The starting design was a 126-residue nanobody against endonuclease YncB, a thermonuclease-family protein from Rhodobacterales.

Target sequence: MINARPSRKLARLALAVFGLTLASTAIGAPRKIEGSVNKVRDVDTIVAVGTPVGLNGVDGAELGTKVGQDTRRWMLYHLRDKIVACDLSGERTCDRWVGECYLDRVDIGAASIAAGYALDCPRYSGGRYKGLEAPSAKSRIKRAKYCN

Starting design: EVQLVESGGGVVQPGGSLRLSCAASGFTLSEYTMYWYRQAAGIERELIASIFSDGDAFYVDSVKGRFTISRDNSENTMYLQMNSLRAEDTGLYYCARLKPVGSGDGPLTRENYYYWGQGTLVTVSS

The two are predicted to dock like this:
Amino acid sequence: MINARPSRKLARLALAVFGLTLASTAIGAPRKIEGSVNKVRDVDTIVAVGTPVGLNGVDGAELGTKVGQDTRRWMLYHLRDKIVACDLSGERTCDRWVGECYLDRVDIGAASIAAGYALDCPRYSGGRYKGLEAPSAKSRIKRAKYCN
Amino acid sequence: EVQLVESGGGVVQPGGSLRLSCAASGFTLSEYTMYWYRQAAGIERELIASIFSDGDAFYVDSVKGRFTISRDNSENTMYLQMNSLRAEDTGLYYCARLKPVGSGDGPLTRENYYYWGQGTLVTVSS
Repeated sequence: MINARPSRKLARLALAVFGLTLASTAIGAPRKIEGSVNKVRDVDTIVAVGTPVGLNGVDGAELGTKVGQDTRRWMLYHLRDKIVACDLSGERTCDRWVGECYLDRVDIGAASIAAGYALDCPRYSGGRYKGLEAPSAKSRIKRAKYCN
Repeated sequence: EVQLVESGGGVVQPGGSLRLSCAASGFTLSEYTMYWYRQAAGIERELIASIFSDGDAFYVDSVKGRFTISRDNSENTMYLQMNSLRAEDTGLYYCARLKPVGSGDGPLTRENYYYWGQGTLVTVSS
């Protein structure tokens, strides 16, 4: 009557799962990526080493505006064929990882904001870049509503 | 210590030319993106040109075709050749380099995030 107890098969599966779980945790450290910028997709998104990265806390102008086109162009010339280092937070939005990227140890998001091509996005940055915003950029760029 | 010293400013008539210099010390200029900013009276400093570590240059539309940024790595000096000068080009011209992330006390501002020179004055007047 107790022919429906596959406890021995369950025990063997449990042991295998336990071993795999330990191996996974040993290699799951947060990731840095380092390498060439393949593409500047838009004003706050780059592709580095084939990995799309959304620049955390950066609110770029819409590409349909002159400012957005100028921003993408500046970033392309700034980053073209350069080696960047990105610290990925492990968070994803759509098809990209959220991160902070550096060229020559300079925060690329900070550089774009200081140059007047983007605004701080305080919801995600905690206000980290607010002091870098150019006053004229605030009149040319409409801050996205979700940044507040 | 990082230092930037601009020179070459002066008074010139519209249509004239000037060449600005930015002498750098305390770092190798060609290893960093370097910037030219200008400041008209009563306005914030605005980016006008950049030269990247690979030697490529970027210009804002208002100066493109008239200004040329360059550098001499053996002299650790950056230049801005300004041609076809206009009245709206009048202002203080600064060269600049960005600071590394997390290198200072307090919140980041436009004043503390850059190494700035003292500026060189360009006056375009008829």

Every structure and binding effect described here was computed, not measured. Numbering is sequential along each chain and follows no antibody scheme.

The nanobody covered two mainly helical patches. Its CDR2 residues Phe52 and Phe58, with Thr33 and Tyr35 of CDR1, lay along target Arg73, Trp74, Tyr77 and His78, with salt bridges on either side. In CDR3, Leu98, Leu108, Arg110, Tyr113 and Tyr114 covered a largely nonpolar surface around target Val106, Ala110, Ala111, Ala114 and Leu132.

## Trial 1: Phe52 and Leu108

The replacements were Phe52 to Trp and Leu108 to Ala. Phe52 had rested on target Tyr77 and His78, and Leu108 on target Leu132. The predicted hold on the target was looser, and the starting design remained the running best. No reliable bound structure emerged. The larger ring may have fitted poorly, or alanine may have left a nonpolar surface uncovered.

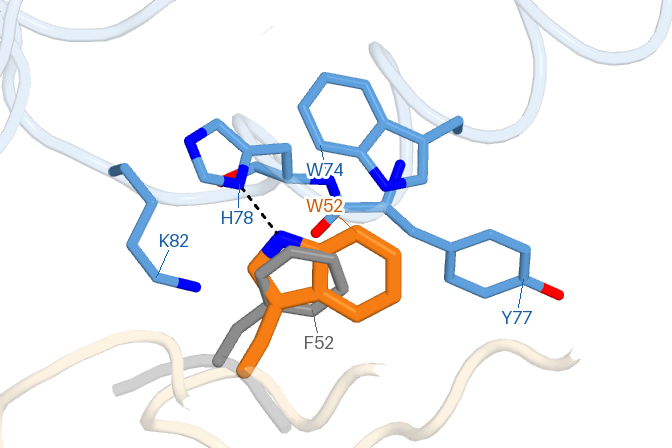
Phe52 to Trp, with the old side chain gray, the new one orange, and target Trp74, Tyr77, His78 and Lys82 blue. In every panel, a dashed line is a polar contact in that particular model; the description keeps to bonds found in a majority of the models.

## Trial 2: Thr33, Thr109 and Arg110

This trial combined Thr33 to Ile, Thr109 to Ser and Arg110 to Leu. Thr33 had touched target His78, Thr109 had grazed the surface, and Arg110 had hydrogen-bonded to the target backbone at Ala114 and Gly131. The variant was predicted to bind less tightly than the running best and was dropped. Its placement was uncertain, though losing arginine's polar side chain was one possible cause.

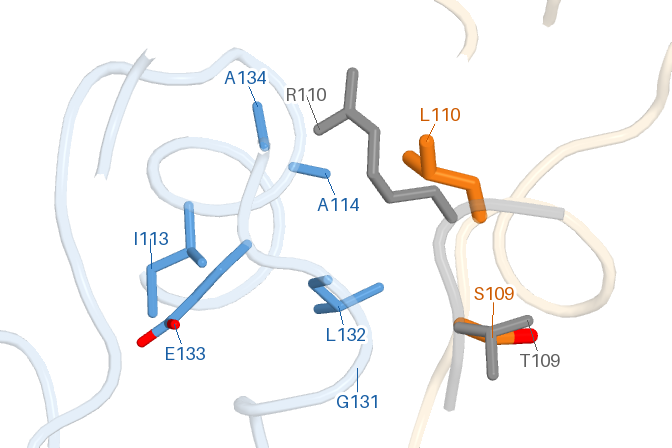
Arg110 to Leu and Thr109 to Ser near target Ala114, Gly131 and Leu132.

## Trial 3: Ser53, Ala57 and Arg110

Ser53 to Tyr and Ala57 to Tyr enlarged two residues that had scarcely reached the target, while Arg110 to Val shortened the one hydrogen-bonded to target Ala114. Predicted binding went down, and the starting design stayed. The variant could not be placed reliably, so crowding by the tyrosines could not be distinguished from loss of the arginine.

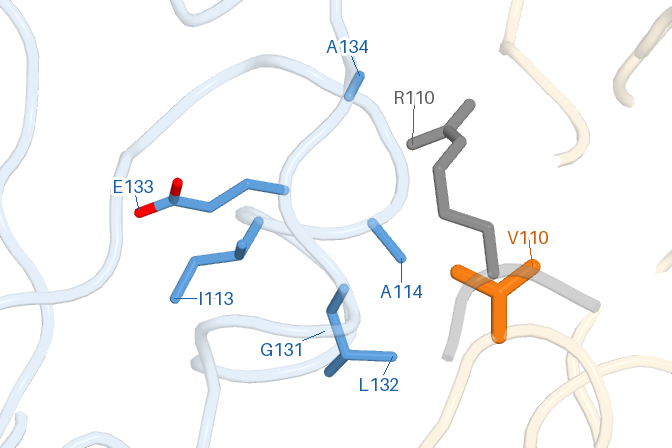
Arg110 to Val near target Ala114, Leu132 and Ala134.

## Trial 4: Phe58 and Ser103

Phe58 to Leu came with Ser103 to Pro. Phe58 had lain against target Arg73, Trp74, Tyr77 and Tyr117, whereas Ser103 had no lasting contact. Here the pair raised predicted binding and became the running best.

Leu58 kept all of those partners but target Tyr117. Pro103 met target Tyr102, and the binder's backbone at Gly102, Pro103 and Leu108 gained hydrogen bonds to target Arg128. Leucine may have fitted the helix better, or proline may have steadied CDR3.

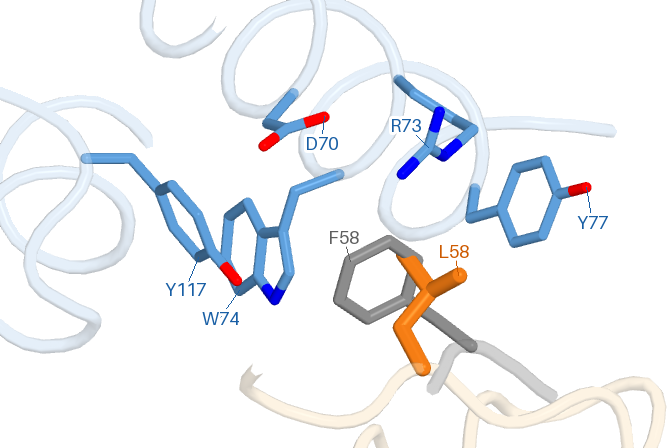
Phe58 to Leu beside target Arg73, Trp74, Tyr77 and Tyr117.

## Trial 5: Pro103 and Tyr113

The replacements were Pro103 to Ser and Tyr113 to Thr. Pro103 had contacted target Tyr102 and Arg128, and Tyr113 had spanned target Val106, Ala110, Ala111, Ala114 and Leu132. The computed hold was neither tighter nor looser, so the running best stood.

Ser103 made a backbone hydrogen bond to target Tyr102, and Thr113 touched only target Leu132. Unless the effects cancelled, neither the proline nor the tyrosine seemed essential.

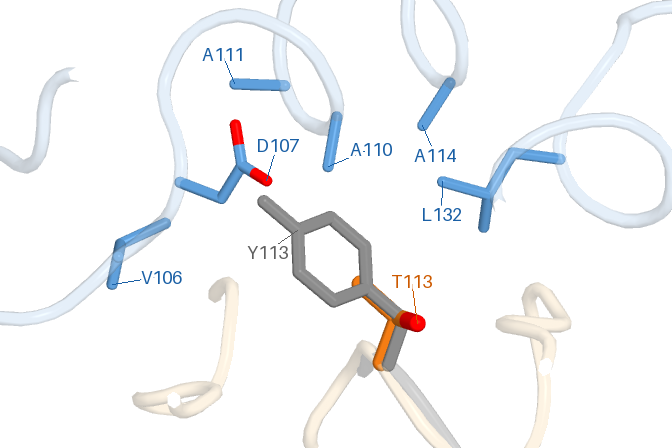
Tyr113 to Thr among target Val106, Ala110, Ala114 and Leu132.

## Trial 6: Val101 and Arg110

Val101 to Glu was paired with Arg110 to Val. Val101 had shared a backbone hydrogen bond with target Arg105. In the running best, Arg110 bonded to the backbone of target Leu132 and leaned on target Ala134. The variant was predicted to bind far less tightly and was discarded. With no dependable structure, both the added acid and the missing arginine remained possible causes.

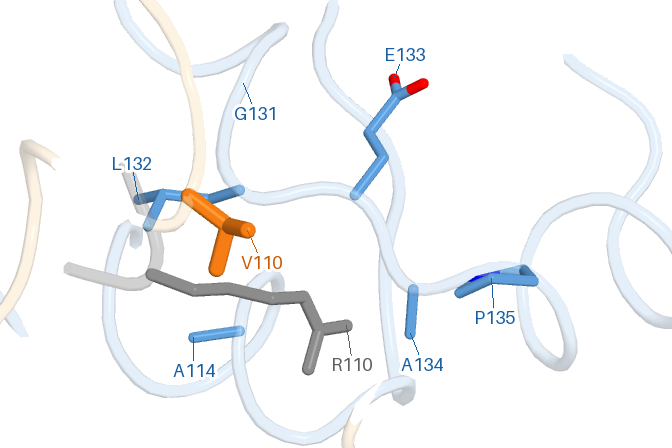
Arg110 to Val near target Leu132, Ala134 and Pro135.

## Trial 7: Lys99 and Pro100

Lys99 to Tyr and Pro100 to Tyr altered neighbouring CDR3 residues. Lys99 had brushed target Val106, and Pro100 had sat against target Arg105. Predicted binding fell sharply, and neither replacement was kept. No trustworthy placement was found. Two bulky rings, one replacing a backbone-constraining proline, may have distorted the loop.

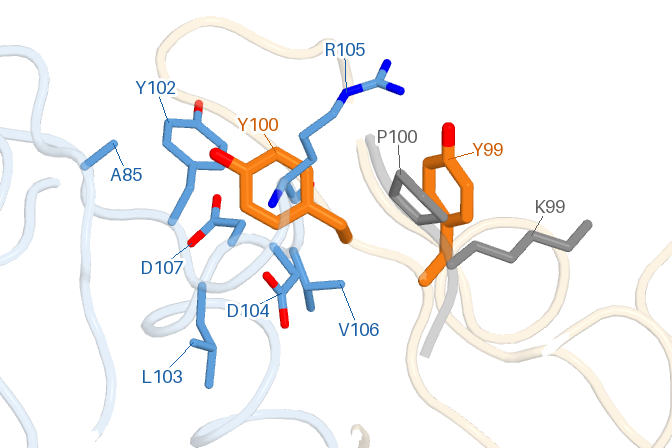
Lys99 to Tyr and Pro100 to Tyr, overlaid on the earlier design's pose, near target Asp104, Arg105 and Val106.

## Trial 8: Pro103, Thr109 and Arg110

This trial made Pro103 to Ala, Thr109 to Ser and Arg110 to Leu. Pro103 had engaged target Tyr102 and Arg128, Thr109 had made only glancing contact, and Arg110 had held target Leu132 and Ala134. Together they greatly lowered predicted binding and were dropped.

The bound arrangement was unresolved. Every variant with leucine or valine at binder position 110 had lost ground, suggesting a need for hydrogen bonding there, although none had isolated that replacement.

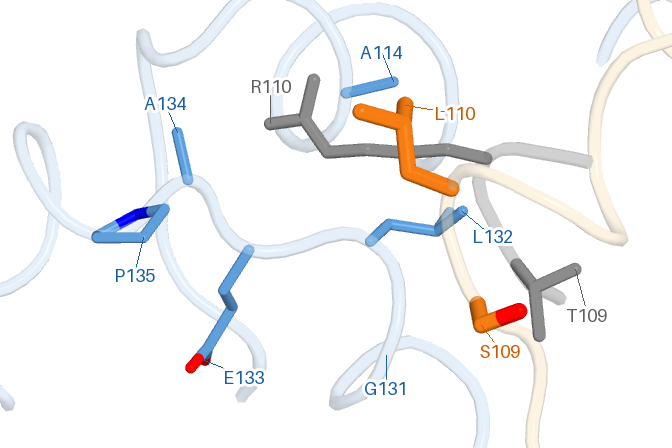
Arg110 to Leu and Thr109 to Ser beside target Gly131, Leu132 and Ala134.

## Trial 9: Asp54

The single replacement was Asp54 to Glu, lengthening an acid that by then formed a salt bridge with target Arg80. The modelled hold was tighter, and this became the running best.

Glu54 lay against target Arg80 without the salt bridge and approached the like charge of target Asp81. Binder Asp61 also lost its salt bridge to target Lys66. These contacts did not explain the gain.

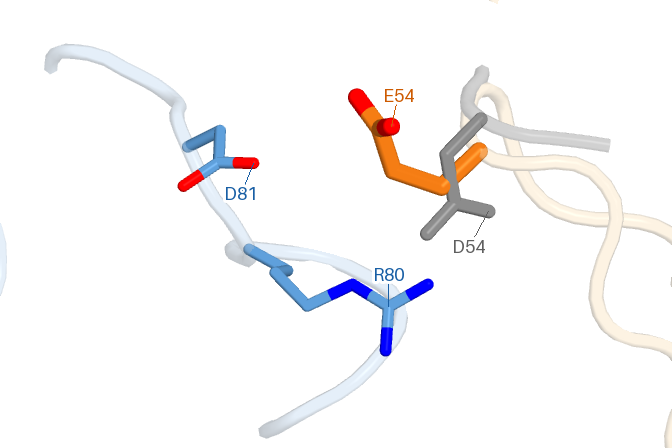
Asp54 to Glu beside target Arg80 and Asp81.

## Trial 10: Gly102

Gly102 to Ser added a side chain where the binder's backbone had hydrogen-bonded to target Arg128. The variant was expected to bind about as tightly as the running best and was not adopted. Ser102 only skimmed target Tyr102 and Arg128, so that hydrogen bond appeared dispensable.

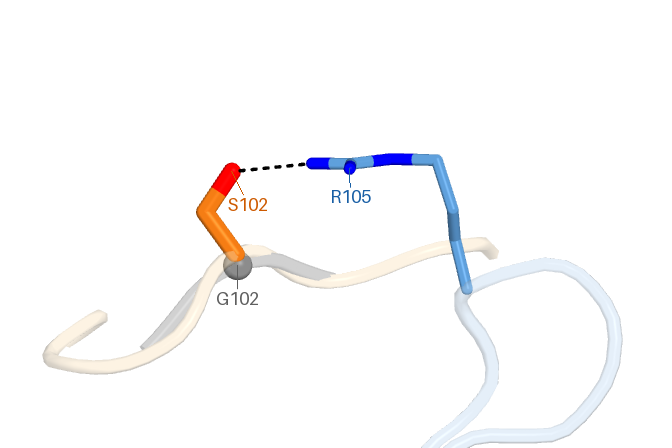
Gly102 to Ser near target Arg105.

## Trial 11: Leu58

Leu58 to Phe restored the original ring where leucine had contacted target Arg73, Trp74 and Tyr77. Predicted binding went down steeply, and leucine stayed.

The ring regained target Tyr117, but binder Thr33 lost its hydrogen bond to target His78, and binder Tyr35 left target Trp74. The extra bulk probably shifted neighbouring residues on the helix. This also pointed to Leu58 as the useful replacement in trial 4.

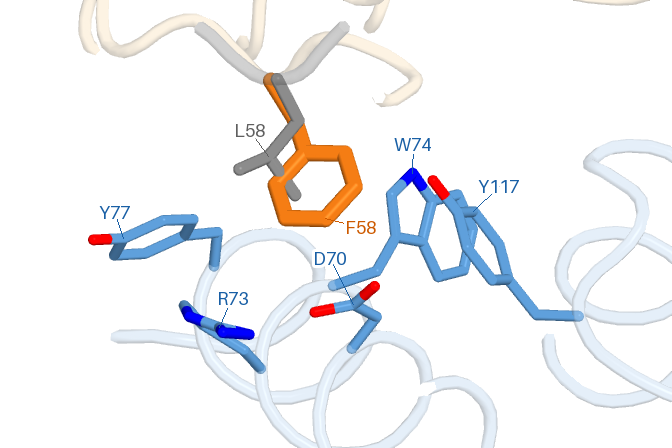
Leu58 to Phe beside target Arg73, Trp74, Tyr77 and Tyr117.

## Trial 12: Tyr35 and Pro103

Tyr35 to His and Pro103 to Leu changed residues resting on target Trp74 and Tyr102, respectively. Here the pair lowered computed binding by a wide margin and was set aside.

His35 still met target Trp74, but Leu103 found no stable partner, and CDR3 lost backbone hydrogen bonds to target Arg128. A rearranged loop or poorer packing by the more polar histidine could have been responsible.

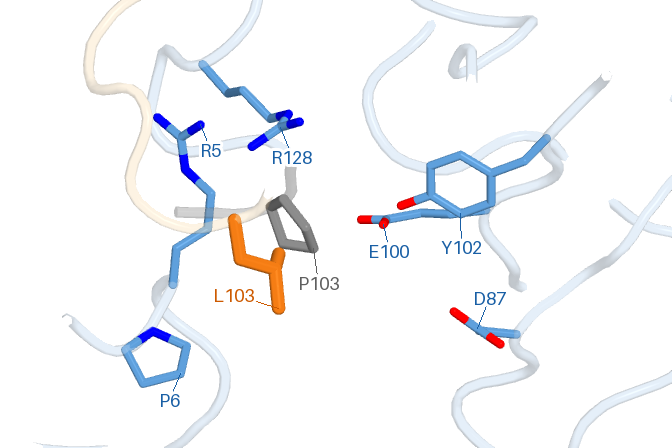
Pro103 to Leu near target Tyr102 and Arg128.

## Trial 13: Tyr113

Tyr113 to Phe removed a hydroxyl. The tyrosine had hydrogen-bonded to the backbone of target Asp107 and covered target Ala110, Ala114 and Leu132. The predicted hold was far tighter, making this the running best.

Phe113 gave up the hydrogen bond, kept the packing and also reached target Val106 and Ala111. Burying a hydroxyl means stripping it of water, so the plain ring probably suited this nonpolar patch better.

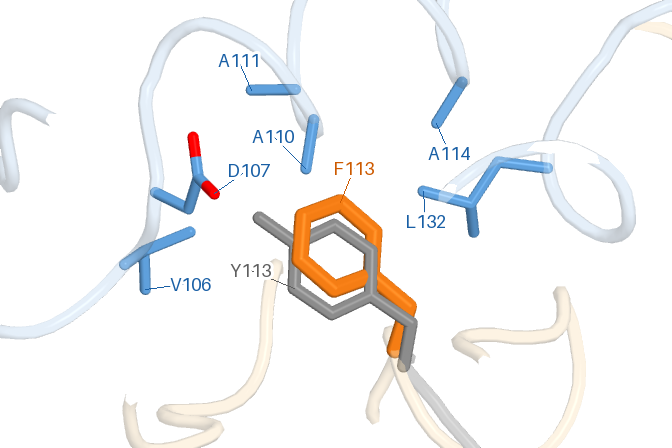
Tyr113 to Phe among target Val106, Asp107, Ala110, Ala111, Ala114 and Leu132.

## Trial 14: Glu31, Gly102 and Arg110

The replacements were Glu31 to Asp, Gly102 to Ser and Arg110 to Gln. The first two residues had bonded through their backbones to target Lys82 and Arg128, respectively, and Arg110 had contacted target Leu132 and Ala134. The variant was predicted to bind about as tightly as the running best, which was retained.

Asp31 kept its bond, Ser102 did not, and Gln110 hydrogen-bonded to the target backbone at Ala114 and Leu132. Given the leucine and valine variants, binder position 110 seemed to need a hydrogen-bond donor more than a charge.

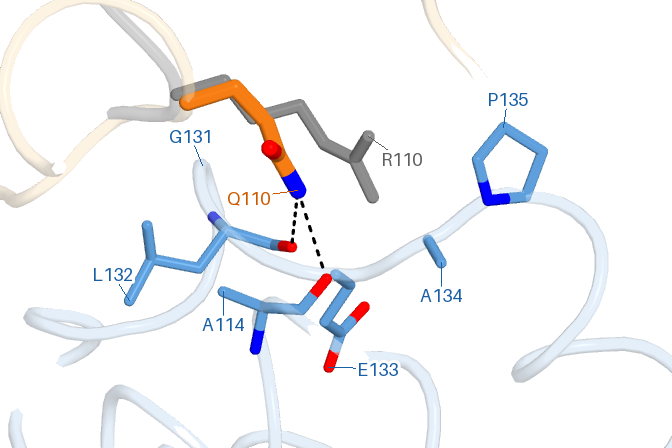
Arg110 to Gln near target Ala114, Leu132 and Ala134.

## Trial 15: Glu31

Glu31 to Asp was made alone, at the residue whose backbone bonded to target Lys82. Predicted binding stayed put, and glutamate remained. Asp31 made the same bond, which presumably depended little on side-chain length.

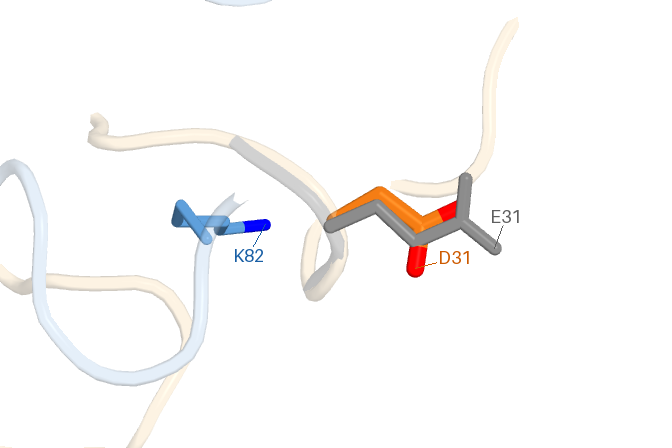
Glu31 to Asp beside target Lys82.

## Trial 16: Tyr114

Tyr114 to Trp enlarged the binder ring lying on target Ala114. It kept modelled binding steady and was not carried forward. Tryptophan touched the same alanine and found no new partner, so its extra surface apparently went unused.

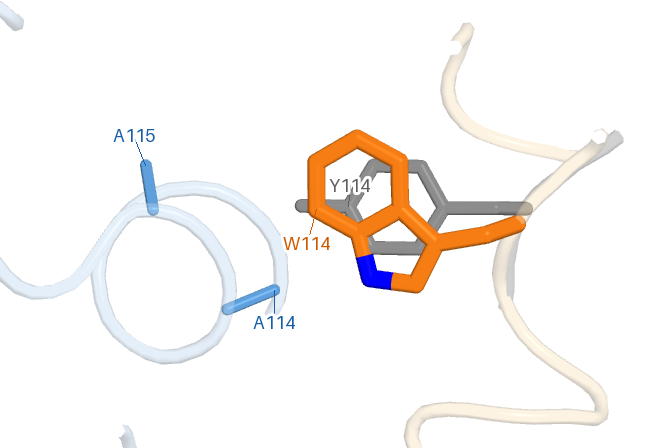
Tyr114 to Trp beside target Ala114 and Ala115.

## Trial 17: Phe52

The replacement was Phe52 to Ile, at a ring that had stretched across target Trp74, Tyr77 and His78. The predicted hold was far looser, and phenylalanine stayed.

Ile52 reached only target Tyr77, while binder Glu31, Thr33 and Tyr35 all lost contacts. The flat ring likely both covered the helix and helped seat CDR1, which a smaller, branched side chain could not do.

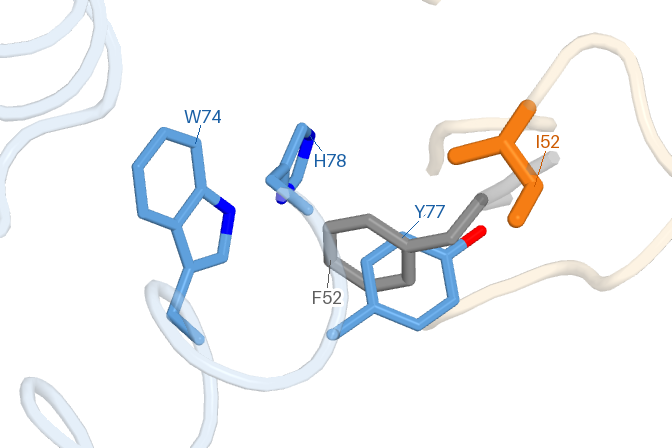
Phe52 to Ile against target Trp74, Tyr77 and His78.

## Trial 18: Ala57, Gly102 and Phe113

This trial combined Ala57 to Thr, Gly102 to Ser and Phe113 to Met. Ala57 had no persistent contact, Gly102 had bonded to target Arg128, and Phe113 had covered target Val106, Ala110, Ala111, Ala114 and Leu132. Here the combination raised predicted binding and became the running best.

Thr57 grazed target Tyr77, Ser102 had no regular partner, and Met113 touched target Ala110 and Leu132. Flexible methionine may have fitted more comfortably, but the contacts did not account for the gain, and no single replacement could be credited.

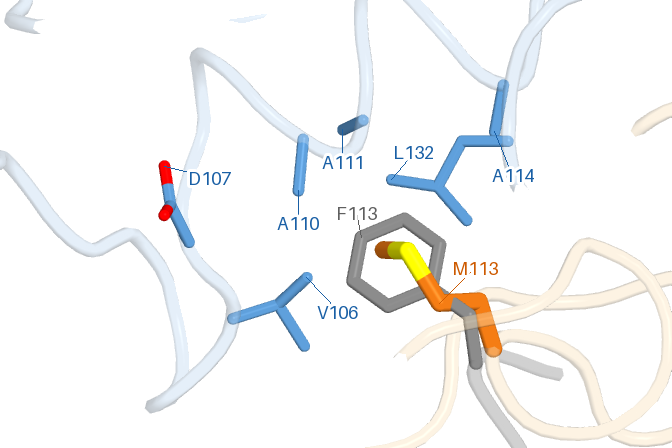
Phe113 to Met among target Val106, Ala110, Ala114 and Leu132.

## The best design and what the target favored

The best design overall came from trial 18: EVQLVESGGGVVQPGGSLRLSCAASGFTLSEYTMYWYRQAAGIERELIASIFSEGDTLYVDSVKGRFTISRDNSENTMYLQMNSLRAEDTGLYYCARLKPVSPGDGPLTRENMYYWGQGTLVTVSS

It carried Asp54 to Glu, Ala57 to Thr, Phe58 to Leu, Gly102 to Ser, Ser103 to Pro and Tyr113 to Met. It was predicted to bind far more tightly than the starting design, with a confidently modelled interface.

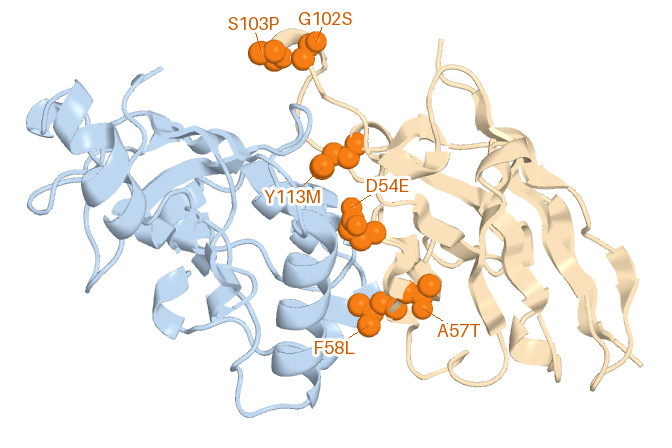
The final complex, with the target pale blue, the binder pale orange and side chains differing from the start as orange spheres.

On the target helix bearing Trp74, Tyr77 and His78, the predictions favored closely matched nonpolar shapes: phenylalanine at binder position 52 and leucine at 58. Nearby, they preferred glutamate to aspartate at 54, for reasons that remained unclear.

Over the target patch around Ala110, Ala114 and Leu132, they favored a nonpolar side chain at binder position 113, either phenylalanine or, alongside other replacements, methionine. At binder position 110 they favored a long hydrogen-bond donor, arginine or glutamine, able to reach the target backbone. Conservative replacements at binder positions 31, 102 and 114 made little difference.

The predictions argued most directly against isoleucine at binder position 52, phenylalanine at 58 and the tyrosine hydroxyl at 113. With less certainty, because the replacements came in groups, they also disfavored leucine or valine at 110, tyrosines at 99 and 100, Trp52 with Ala108, and His35 with Leu103.